The target is a KOW domain-containing protein from Pseudomonas, possibly just one domain of it. Its site is a patch of strands and loops rich in lysine and arginine, with some exposed hydrophobic side chains.

Target sequence: MNRPTQDFLQSLERGSRVIVDQGQNGQVTGKVSKITEKLIFVRLGKELRRFTREDGGTFQAPSPSRSWLLPVEAA

Starting minibinder, 76 residues: SAEEELRILIAIAYYLAEYFEKNGITDEVFEVRVNFKDADYYIERLQEVEKKINLLIGLEKQNGNAYIYFVYDPDD

Computed backbone of the complex, before any changes:
């Protein structure tokens, strides 16, 4: 399972397009709506999801279904 | 009722937008657990309110629970 690099996470700003990798549930494209000191907020249709700036994974979700932010060009 | 709960959520949104702005709160998230069955109805209506005020309003679903949350957004 791919993990984002620190350089990628640090490059994100409001309006950045990102991939949300949901593992076996596939990948979806989202848009960064807000970045705070500790969190990245990503709009996915009707949902607004929270990711940590530290590792790019889902906030407060240590379950095995944790999602990860990835670059749109991650082929 | 779902309609009454929606009115409460809208009131919370307007209150929080003013409260966050007056107190300079930019990084805190206020979260409310809502009925899972009605969550999509709530977020659809709250997205229209979001356009009028300085908040981002989100919906997260986890383990059969649904949460509406609010964070300050003074941009645009």
């Amino acid at each position: 399972m791919n993990r984002p690099t620190q350089d990628f996470l640090q490059s994100l700003e409001r309006g950045s397009r990102v991939i949300v990798d949901q593992g076996q549930n596939g990948q979806v494209t989202g848009k960064v709506s807000k970045i705070t000191e500790k969190l990245i907020f990503v709009r996915l249709g009707k949902e607004l999801r929270r990711f940590t700036r530290e590792d790019g994974g889902t906030f407060q979700a240590p379950s095995p279904s944790r999602s990860w932010l990835l670059p749109v060009e991650a082929a | 009722s779902a309609e009454e709960e929606l009115r409460i959520l809208i009131a919370i949104a307007y209150y929080l937008a003013e409260y966050f702005e007056k107190n300079g709160i930019t990084d805190e998230v206020f979260e409310v657990r809502v009925n899972f069955k009605d969550a999509d109805y709530y977020i659809e209506r709250l997205q229209e309110v979001e356009k009028k005020i300085n908040l981002l309003i989100g919906l997260e679903k986890q383990n059969g629970n649904a949460y509406i949350y609010f964070v300050y957004d003074p941009d645009d």

All structures and binding effects here come from computation, with nothing measured. Residues belong to the binder unless I mark them as the target's.

At the start, Glu31 and Glu60 form salt bridges with target Arg50, Glu50 with target Arg43, and Asp73 and Asp75 with target Arg14. Val29, Leu56, Tyr69 and Val71 supply packing. Each round modifies the template, meaning the best design so far.

Round 1 changes Asp75 to Tyr, for a predicted gain. This tail residue gives up its salt bridge to target Arg14 and rests against that arginine instead. An aromatic ring can suit arginine's flat charged group, which may explain the result. The variant becomes the template.

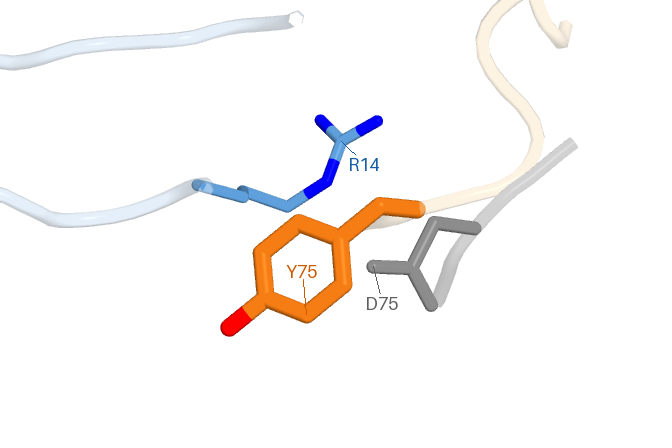
Asp75 to Tyr beside target Arg14, with the old side chain gray, the new one orange and target residues blue. In every panel, a dashed line is a polar contact in that particular model; the text counts only contacts that most of the models share.

Round 2 combines Phe36 to Leu, Tyr69 to Leu and Tyr75 back to Asp. The result is a predicted gain, and all three carry forward. In strand 3, Leu69 keeps the tyrosine's contact with target Arg50 but drops those with target Phe41 and Leu48. Position 36 has no lasting contact either way, and Asp75 only grazes target Arg14. Elsewhere, Ile43 and Glu44 meet target Lys46 as Gln47 loses its hydrogen bond there, and Ile57 gains a backbone hydrogen bond to target Arg43. No single substitution can take the credit.

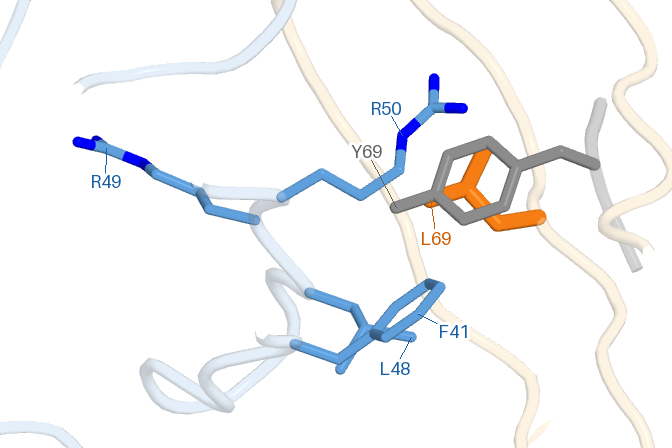
Tyr69 to Leu, with target Phe41, Leu48 and Arg50.

Round 3 brings Glu5 to Gln, Tyr72 to Leu and Asp73 to Glu, together a predicted gain and the new template. Glu73 forms a salt bridge with target Arg14, which Asp73 was only brushing, so the longer acid may help. Position 72 keeps its backbone hydrogen bond to target Lys34, and position 5 stays off the interface. Pro74 also settles against target Arg14, while Asp40 and Gln47 replace Glu44 at target Lys46.

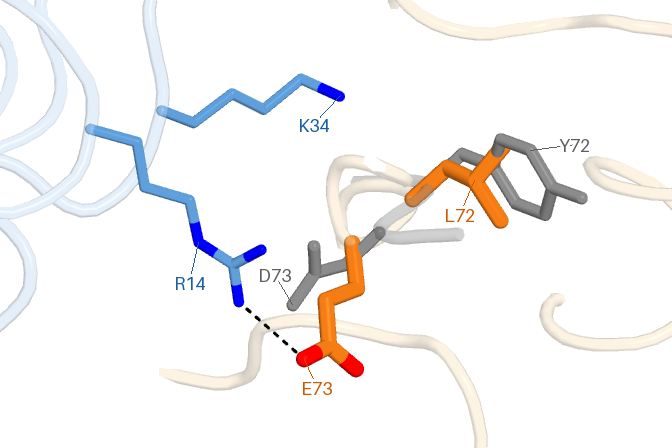
Asp73 to Glu and Tyr72 to Leu, with target Arg14 and Lys34.

Round 4, Glu60 to Met, gives a large predicted loss. From strand 2, the glutamate holds target Arg50 through both a salt bridge and a hydrogen bond to its backbone. The variant has no reliable bound model, but methionine's lack of a carboxylate is a likely cause.

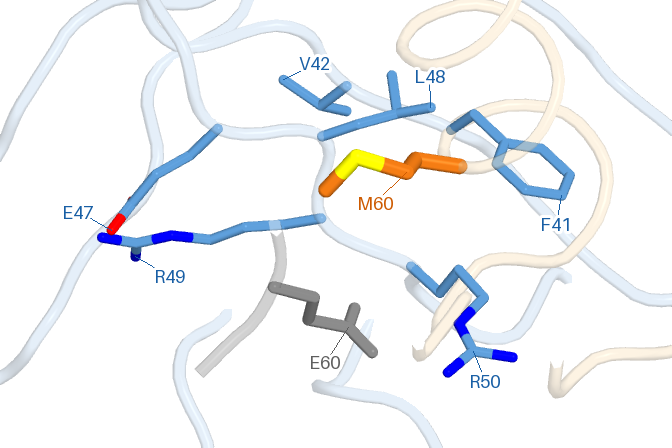
Glu60 to Met, overlaid on the template's pose near target Leu48 and Arg50.

Round 5 tries Asp40 to Ser, Glu60 to Ile and Leu72 to Val, and the predicted loss is large. The acids that pair with target Lys46 and Arg50 both go, which probably matters more than shrinking a residue that binds through its backbone. Where this variant sits is uncertain.

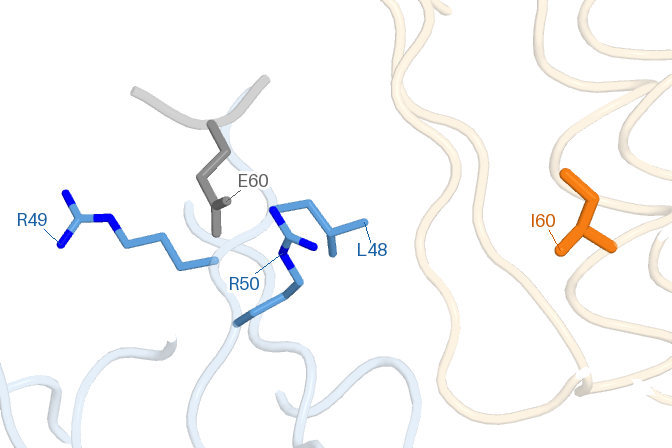
Glu60 to Ile, overlaid on the template's pose near target Arg50.

In round 6, Asp76 to Tyr produces a large predicted loss. The terminal aspartate lies against target Arg14, where negative charge may be useful even without a salt bridge. No dependable complex emerges to show what tyrosine does.

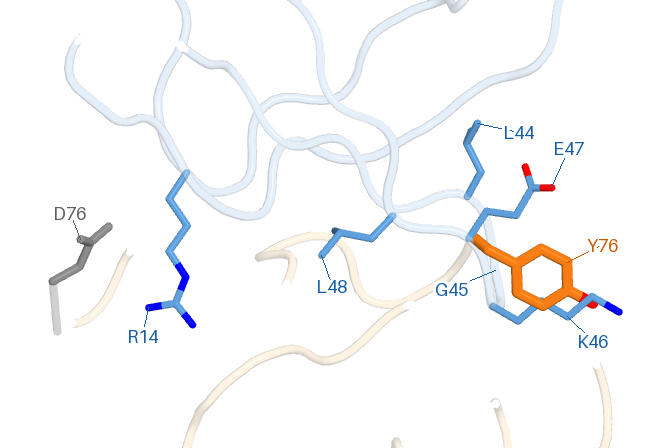
Asp76 to Tyr, overlaid on the template's pose with target Arg14 and Lys46.

Round 7 alters helix 2 with Ile43 to Val, Gln47 to Lys and Glu50 to Leu: a large predicted loss. In the template, the first two touch target Lys46 and Glu50 pairs with target Arg43. The variant cannot be placed confidently, but removing an acid and adding a lysine plausibly works against this basic patch.

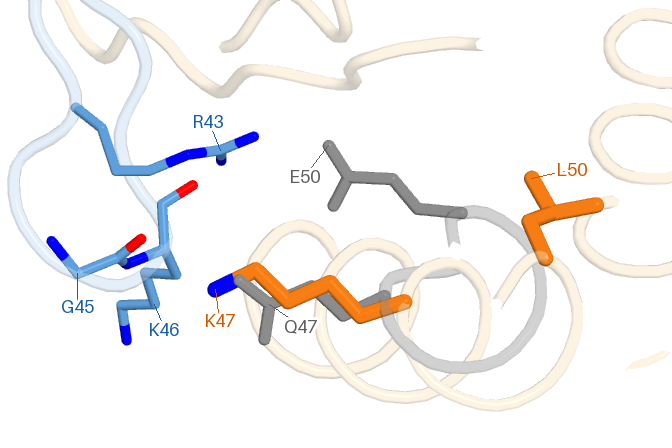
Gln47 to Lys and Glu50 to Leu, overlaid on the template's pose near target Arg43 and Lys46.

Round 8 takes Thr26 to Pro, at a large predicted loss. This loop's backbone hydrogen bond to target Lys34 fades to a glancing contact, and Leu56 also loses its hold on that lysine. Proline's constrained backbone may bend the loop unfavorably.

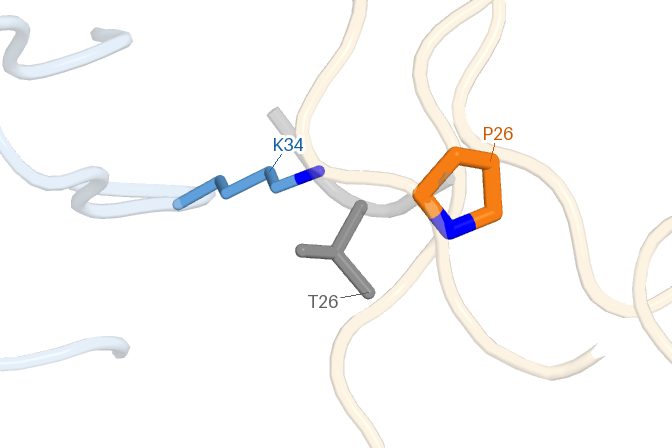
Thr26 to Pro beside target Lys34.

With Ile43 to Phe, round 9 shows a large predicted loss. Isoleucine fits against target Lys46, and the ring may be too bulky there, though there is no trustworthy bound structure to confirm it.

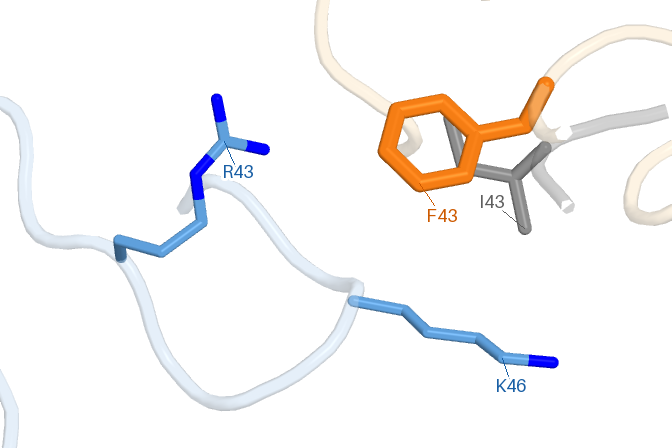
Ile43 to Phe, with target Arg43 and Lys46.

Round 10 makes Leu72 to Tyr, Glu73 to Asp and Asp76 to Asn, and a predicted loss follows. The backbone bond from position 72 to target Lys34 survives. However, Asp73 hardly reaches target Arg14, and Pro74 and Asn76 no longer pack against it. That suggests a loosened tail, consistent with round 3.

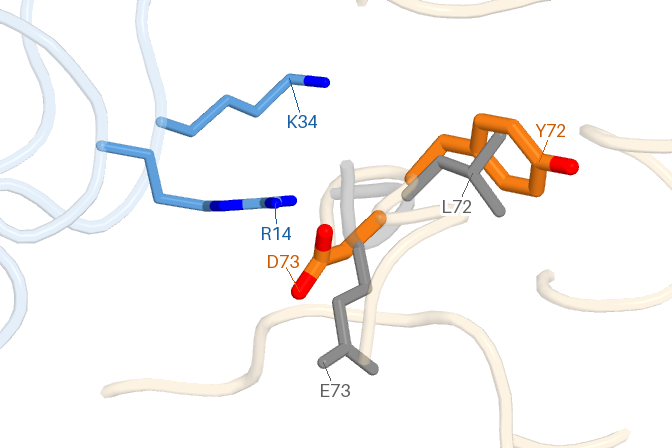
Glu73 to Asp and Leu72 to Tyr, with target Arg14 and Lys34.

Round 11 changes Leu56 to Thr, for a large predicted loss. This strand 2 leucine leans on target Ser33 and Lys34, whereas threonine merely skims target Arg43 and Leu48. Contacts from Thr26, Asp27 and Asp40 vanish too, so leucine's nonpolar bulk seems to help seat the wider interface.

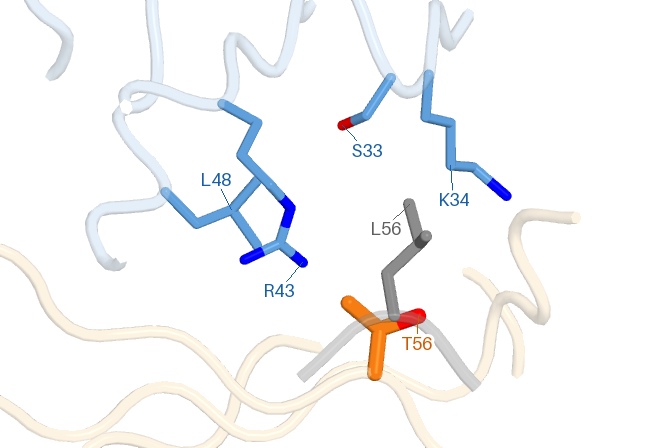
Leu56 to Thr, with target Ser33, Lys34, Arg43 and Leu48.

Round 12 combines Glu73 to Tyr, Asp75 to Gly and Asp76 to Glu. The predicted loss is large. Tyr73 forfeits the salt bridge to target Arg14 and just brushes target Ser33, while Gly75 and Glu76 scarcely meet the arginine. Simply having an acid somewhere in the tail appears insufficient.

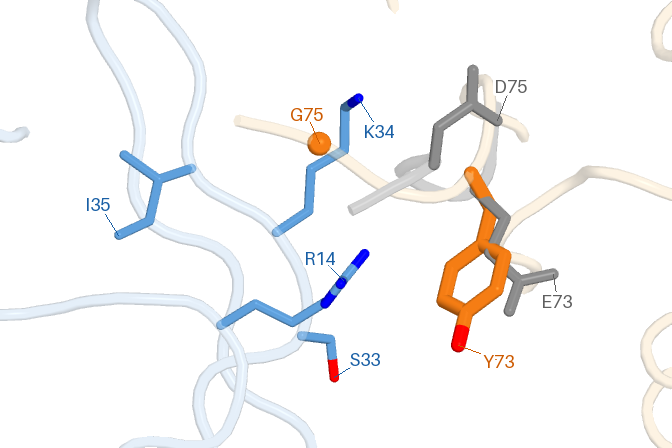
Glu73 to Tyr and Asp75 to Gly, with target Arg14 and Ser33.

Round 13, Asp27 to Lys, comes out as a large predicted loss. The loop aspartate rests on target Thr36, near the like charge of target Glu37, and lysine turns that apparent mismatch into a salt bridge. Yet the bridges from Asp40 to target Lys46 and Glu73 to target Arg14 disappear. One improved pair may cost more across the rest of the site.

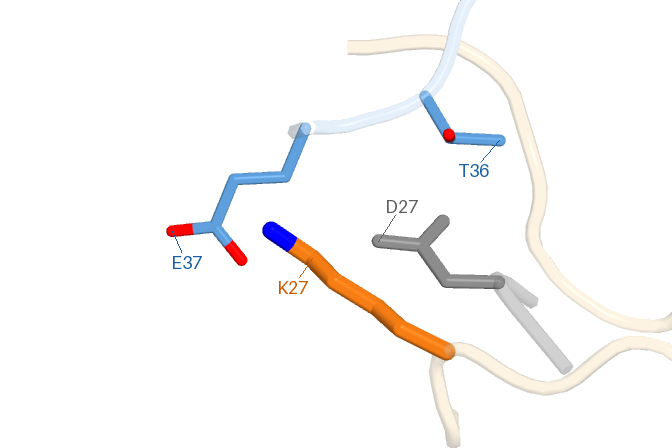
Asp27 to Lys, with target Thr36 and Glu37.

Round 14 alters strand 2 with Leu56 to Thr, Gly58 to Glu and Gln62 to Glu, giving a large predicted loss. In the template, Gly58 lightly touches target Arg43, Lys46 and Leu48, and Gln62 hydrogen-bonds to the backbone of target Phe59 and Gln60. The new arrangement is unresolved, and since Thr56 is costly alone, the other substitutions cannot be judged.

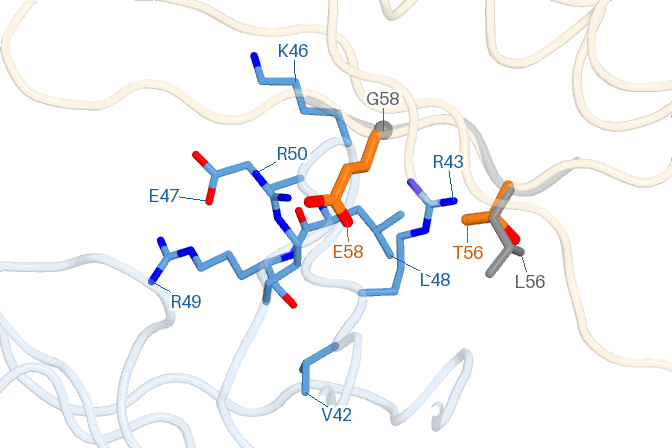
Leu56 to Thr and Gly58 to Glu, overlaid on the template's pose near target Arg43, Lys46 and Leu48.

In round 15, Asp40 to Tyr, Leu56 to Asp and Leu59 to Trp add up to a large predicted loss. Tyr40 drops the salt bridge to target Lys46, and Asp56 trades leucine's packing for a bridge to target Arg43. Trp59 keeps the backbone pairing with target Lys46 and Leu48 and adds packing against target Lys46 and Glu47. The new contacts apparently do not make up for the old.

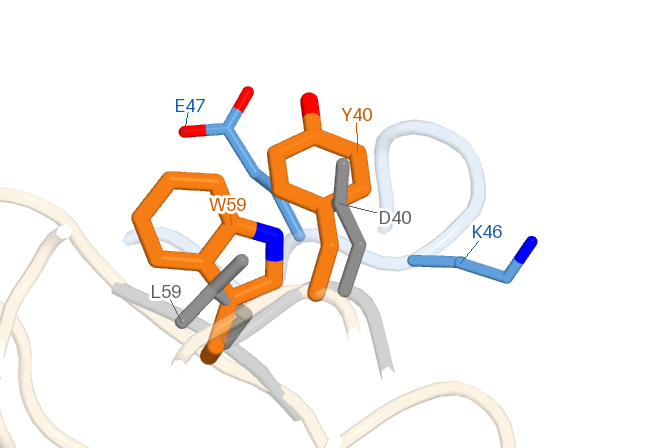
Leu59 to Trp and Asp40 to Tyr, with target Lys46 and Glu47.

Round 16 tries Leu56 to Phe, Gly58 to Ala and Gln62 to Leu, with a large predicted loss. Leucine cannot make glutamine's side-chain hydrogen bonds, and added bulk at 56 and 58 may crowd the strand. Without a credible docked model, the causes remain tentative.

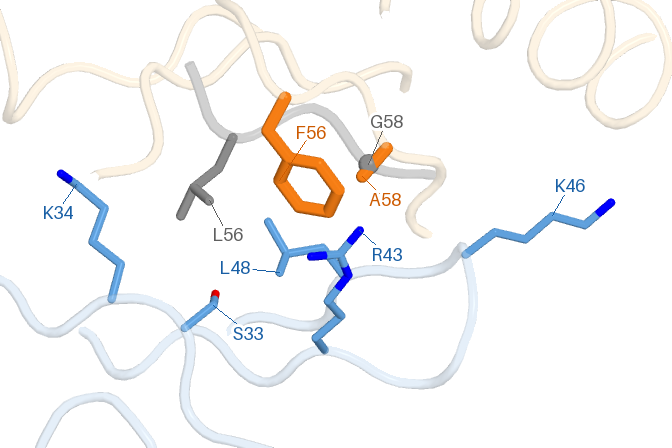
Leu56 to Phe and Gly58 to Ala, with target Ser33, Lys34 and Arg43.

Round 17 makes Asp27 to Lys, Glu73 to Asp and Pro74 to Ile. A large predicted loss results. Asp73 does keep the salt bridge to target Arg14 here, but Lys27 finds no stable partner. Ile74 loses proline's backbone bond and packing with that arginine and only grazes target Lys34. Given round 13, Lys27 alone could account for the outcome.

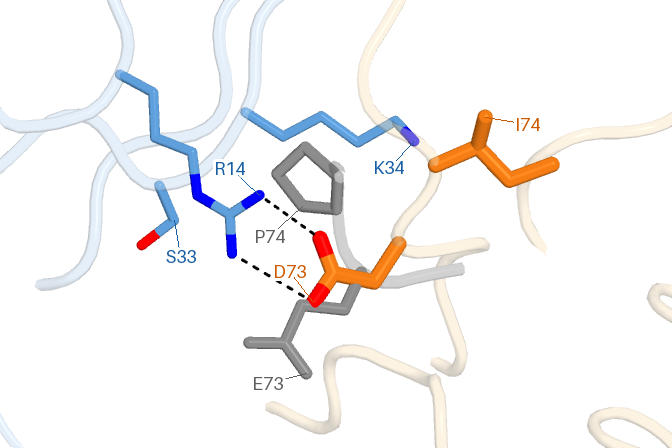
Pro74 to Ile and Glu73 to Asp, with target Arg14 and Lys34.

Round 18 brings Asp27 to Ser, Gly58 to Tyr and Gln62 to Leu, at a large predicted loss. Tyrosine may not fit where glycine lies close to the target, and the Gln62 amide is again removed. The binder's position is too uncertain to read new contacts.

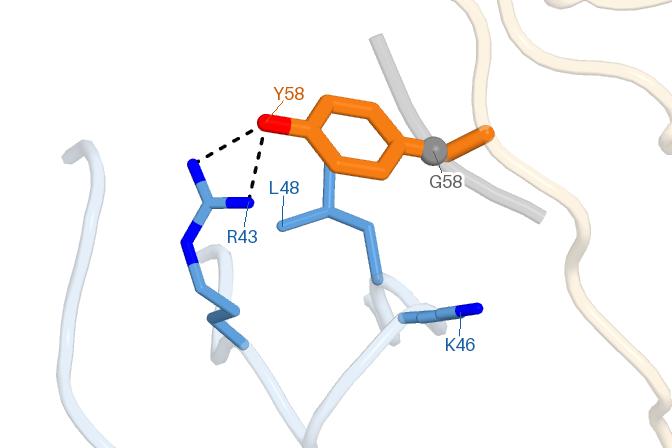
Gly58 to Tyr, with target Arg43, Lys46 and Leu48.

Round 19 combines Gln47 to Asn, Glu60 to Thr and Asp75 to Ala, and the predicted loss is large. No convincing binding mode appears. Losing the acid that grips target Arg50 is the likeliest cause, given round 4, though shortening Gln47 beside target Lys46 could contribute.

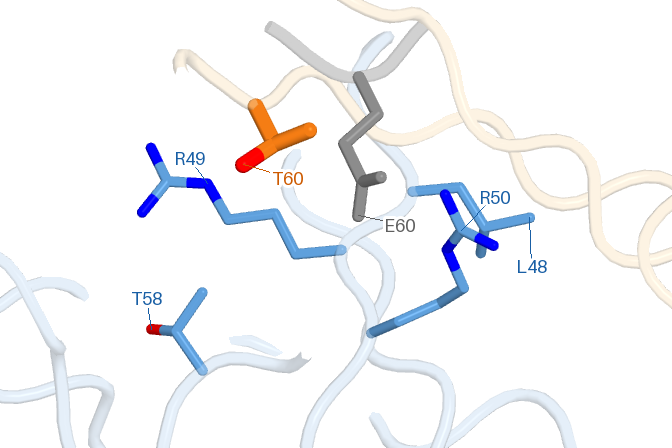
Glu60 to Thr, overlaid on the template's pose near target Leu48 and Arg50.

The best design overall is the round 3 template, a large predicted gain over the start with a confidently modelled interface. It carries Glu5 to Gln, Phe36 to Leu, Tyr69 to Leu, Tyr72 to Leu and Asp73 to Glu.

Final sequence: SAEEQLRILIAIAYYLAEYFEKNGITDEVFEVRVNLKDADYYIERLQEVEKKINLLIGLEKQNGNAYILFVLEPDD

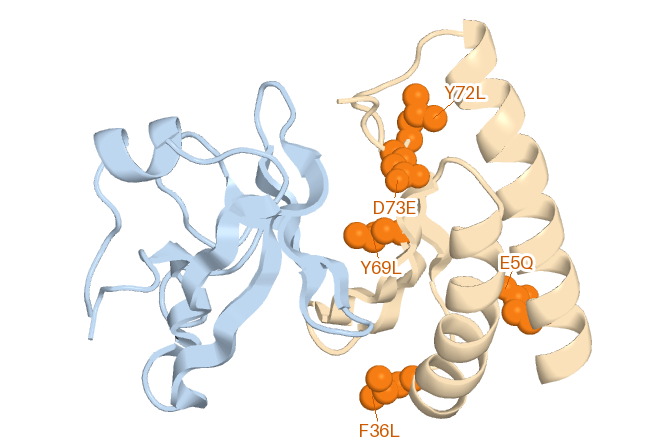
The final complex, with the target pale blue, the binder pale orange and side chains that differ from the start as orange spheres.

For this target, the predictions favor acids placed against its basic residues: Glu31 and Glu60 at target Arg50, Glu50 at target Arg43, Asp40 at target Lys46, and Glu73 and Asp76 at target Arg14. Single substitutions support Glu60 and Asp76 most directly. They also support medium-sized aliphatic side chains at Leu56 and Ile43, packed against target lysines. Val29 and Val71 cover target Phe41, though neither is varied.

Backbone hydrogen bonds from Thr26, Ile57, Leu59, Leu72 and Pro74 complete the modelled interface, so preserve that geometry. Gly58 and Gln62 look worth keeping, but are only changed in combinations. The predictions argue against neutral residues at 60, proline at 26, aromatics at 43 or 76, small polar residues at 56, and lysine at 27, even when it makes a salt bridge of its own.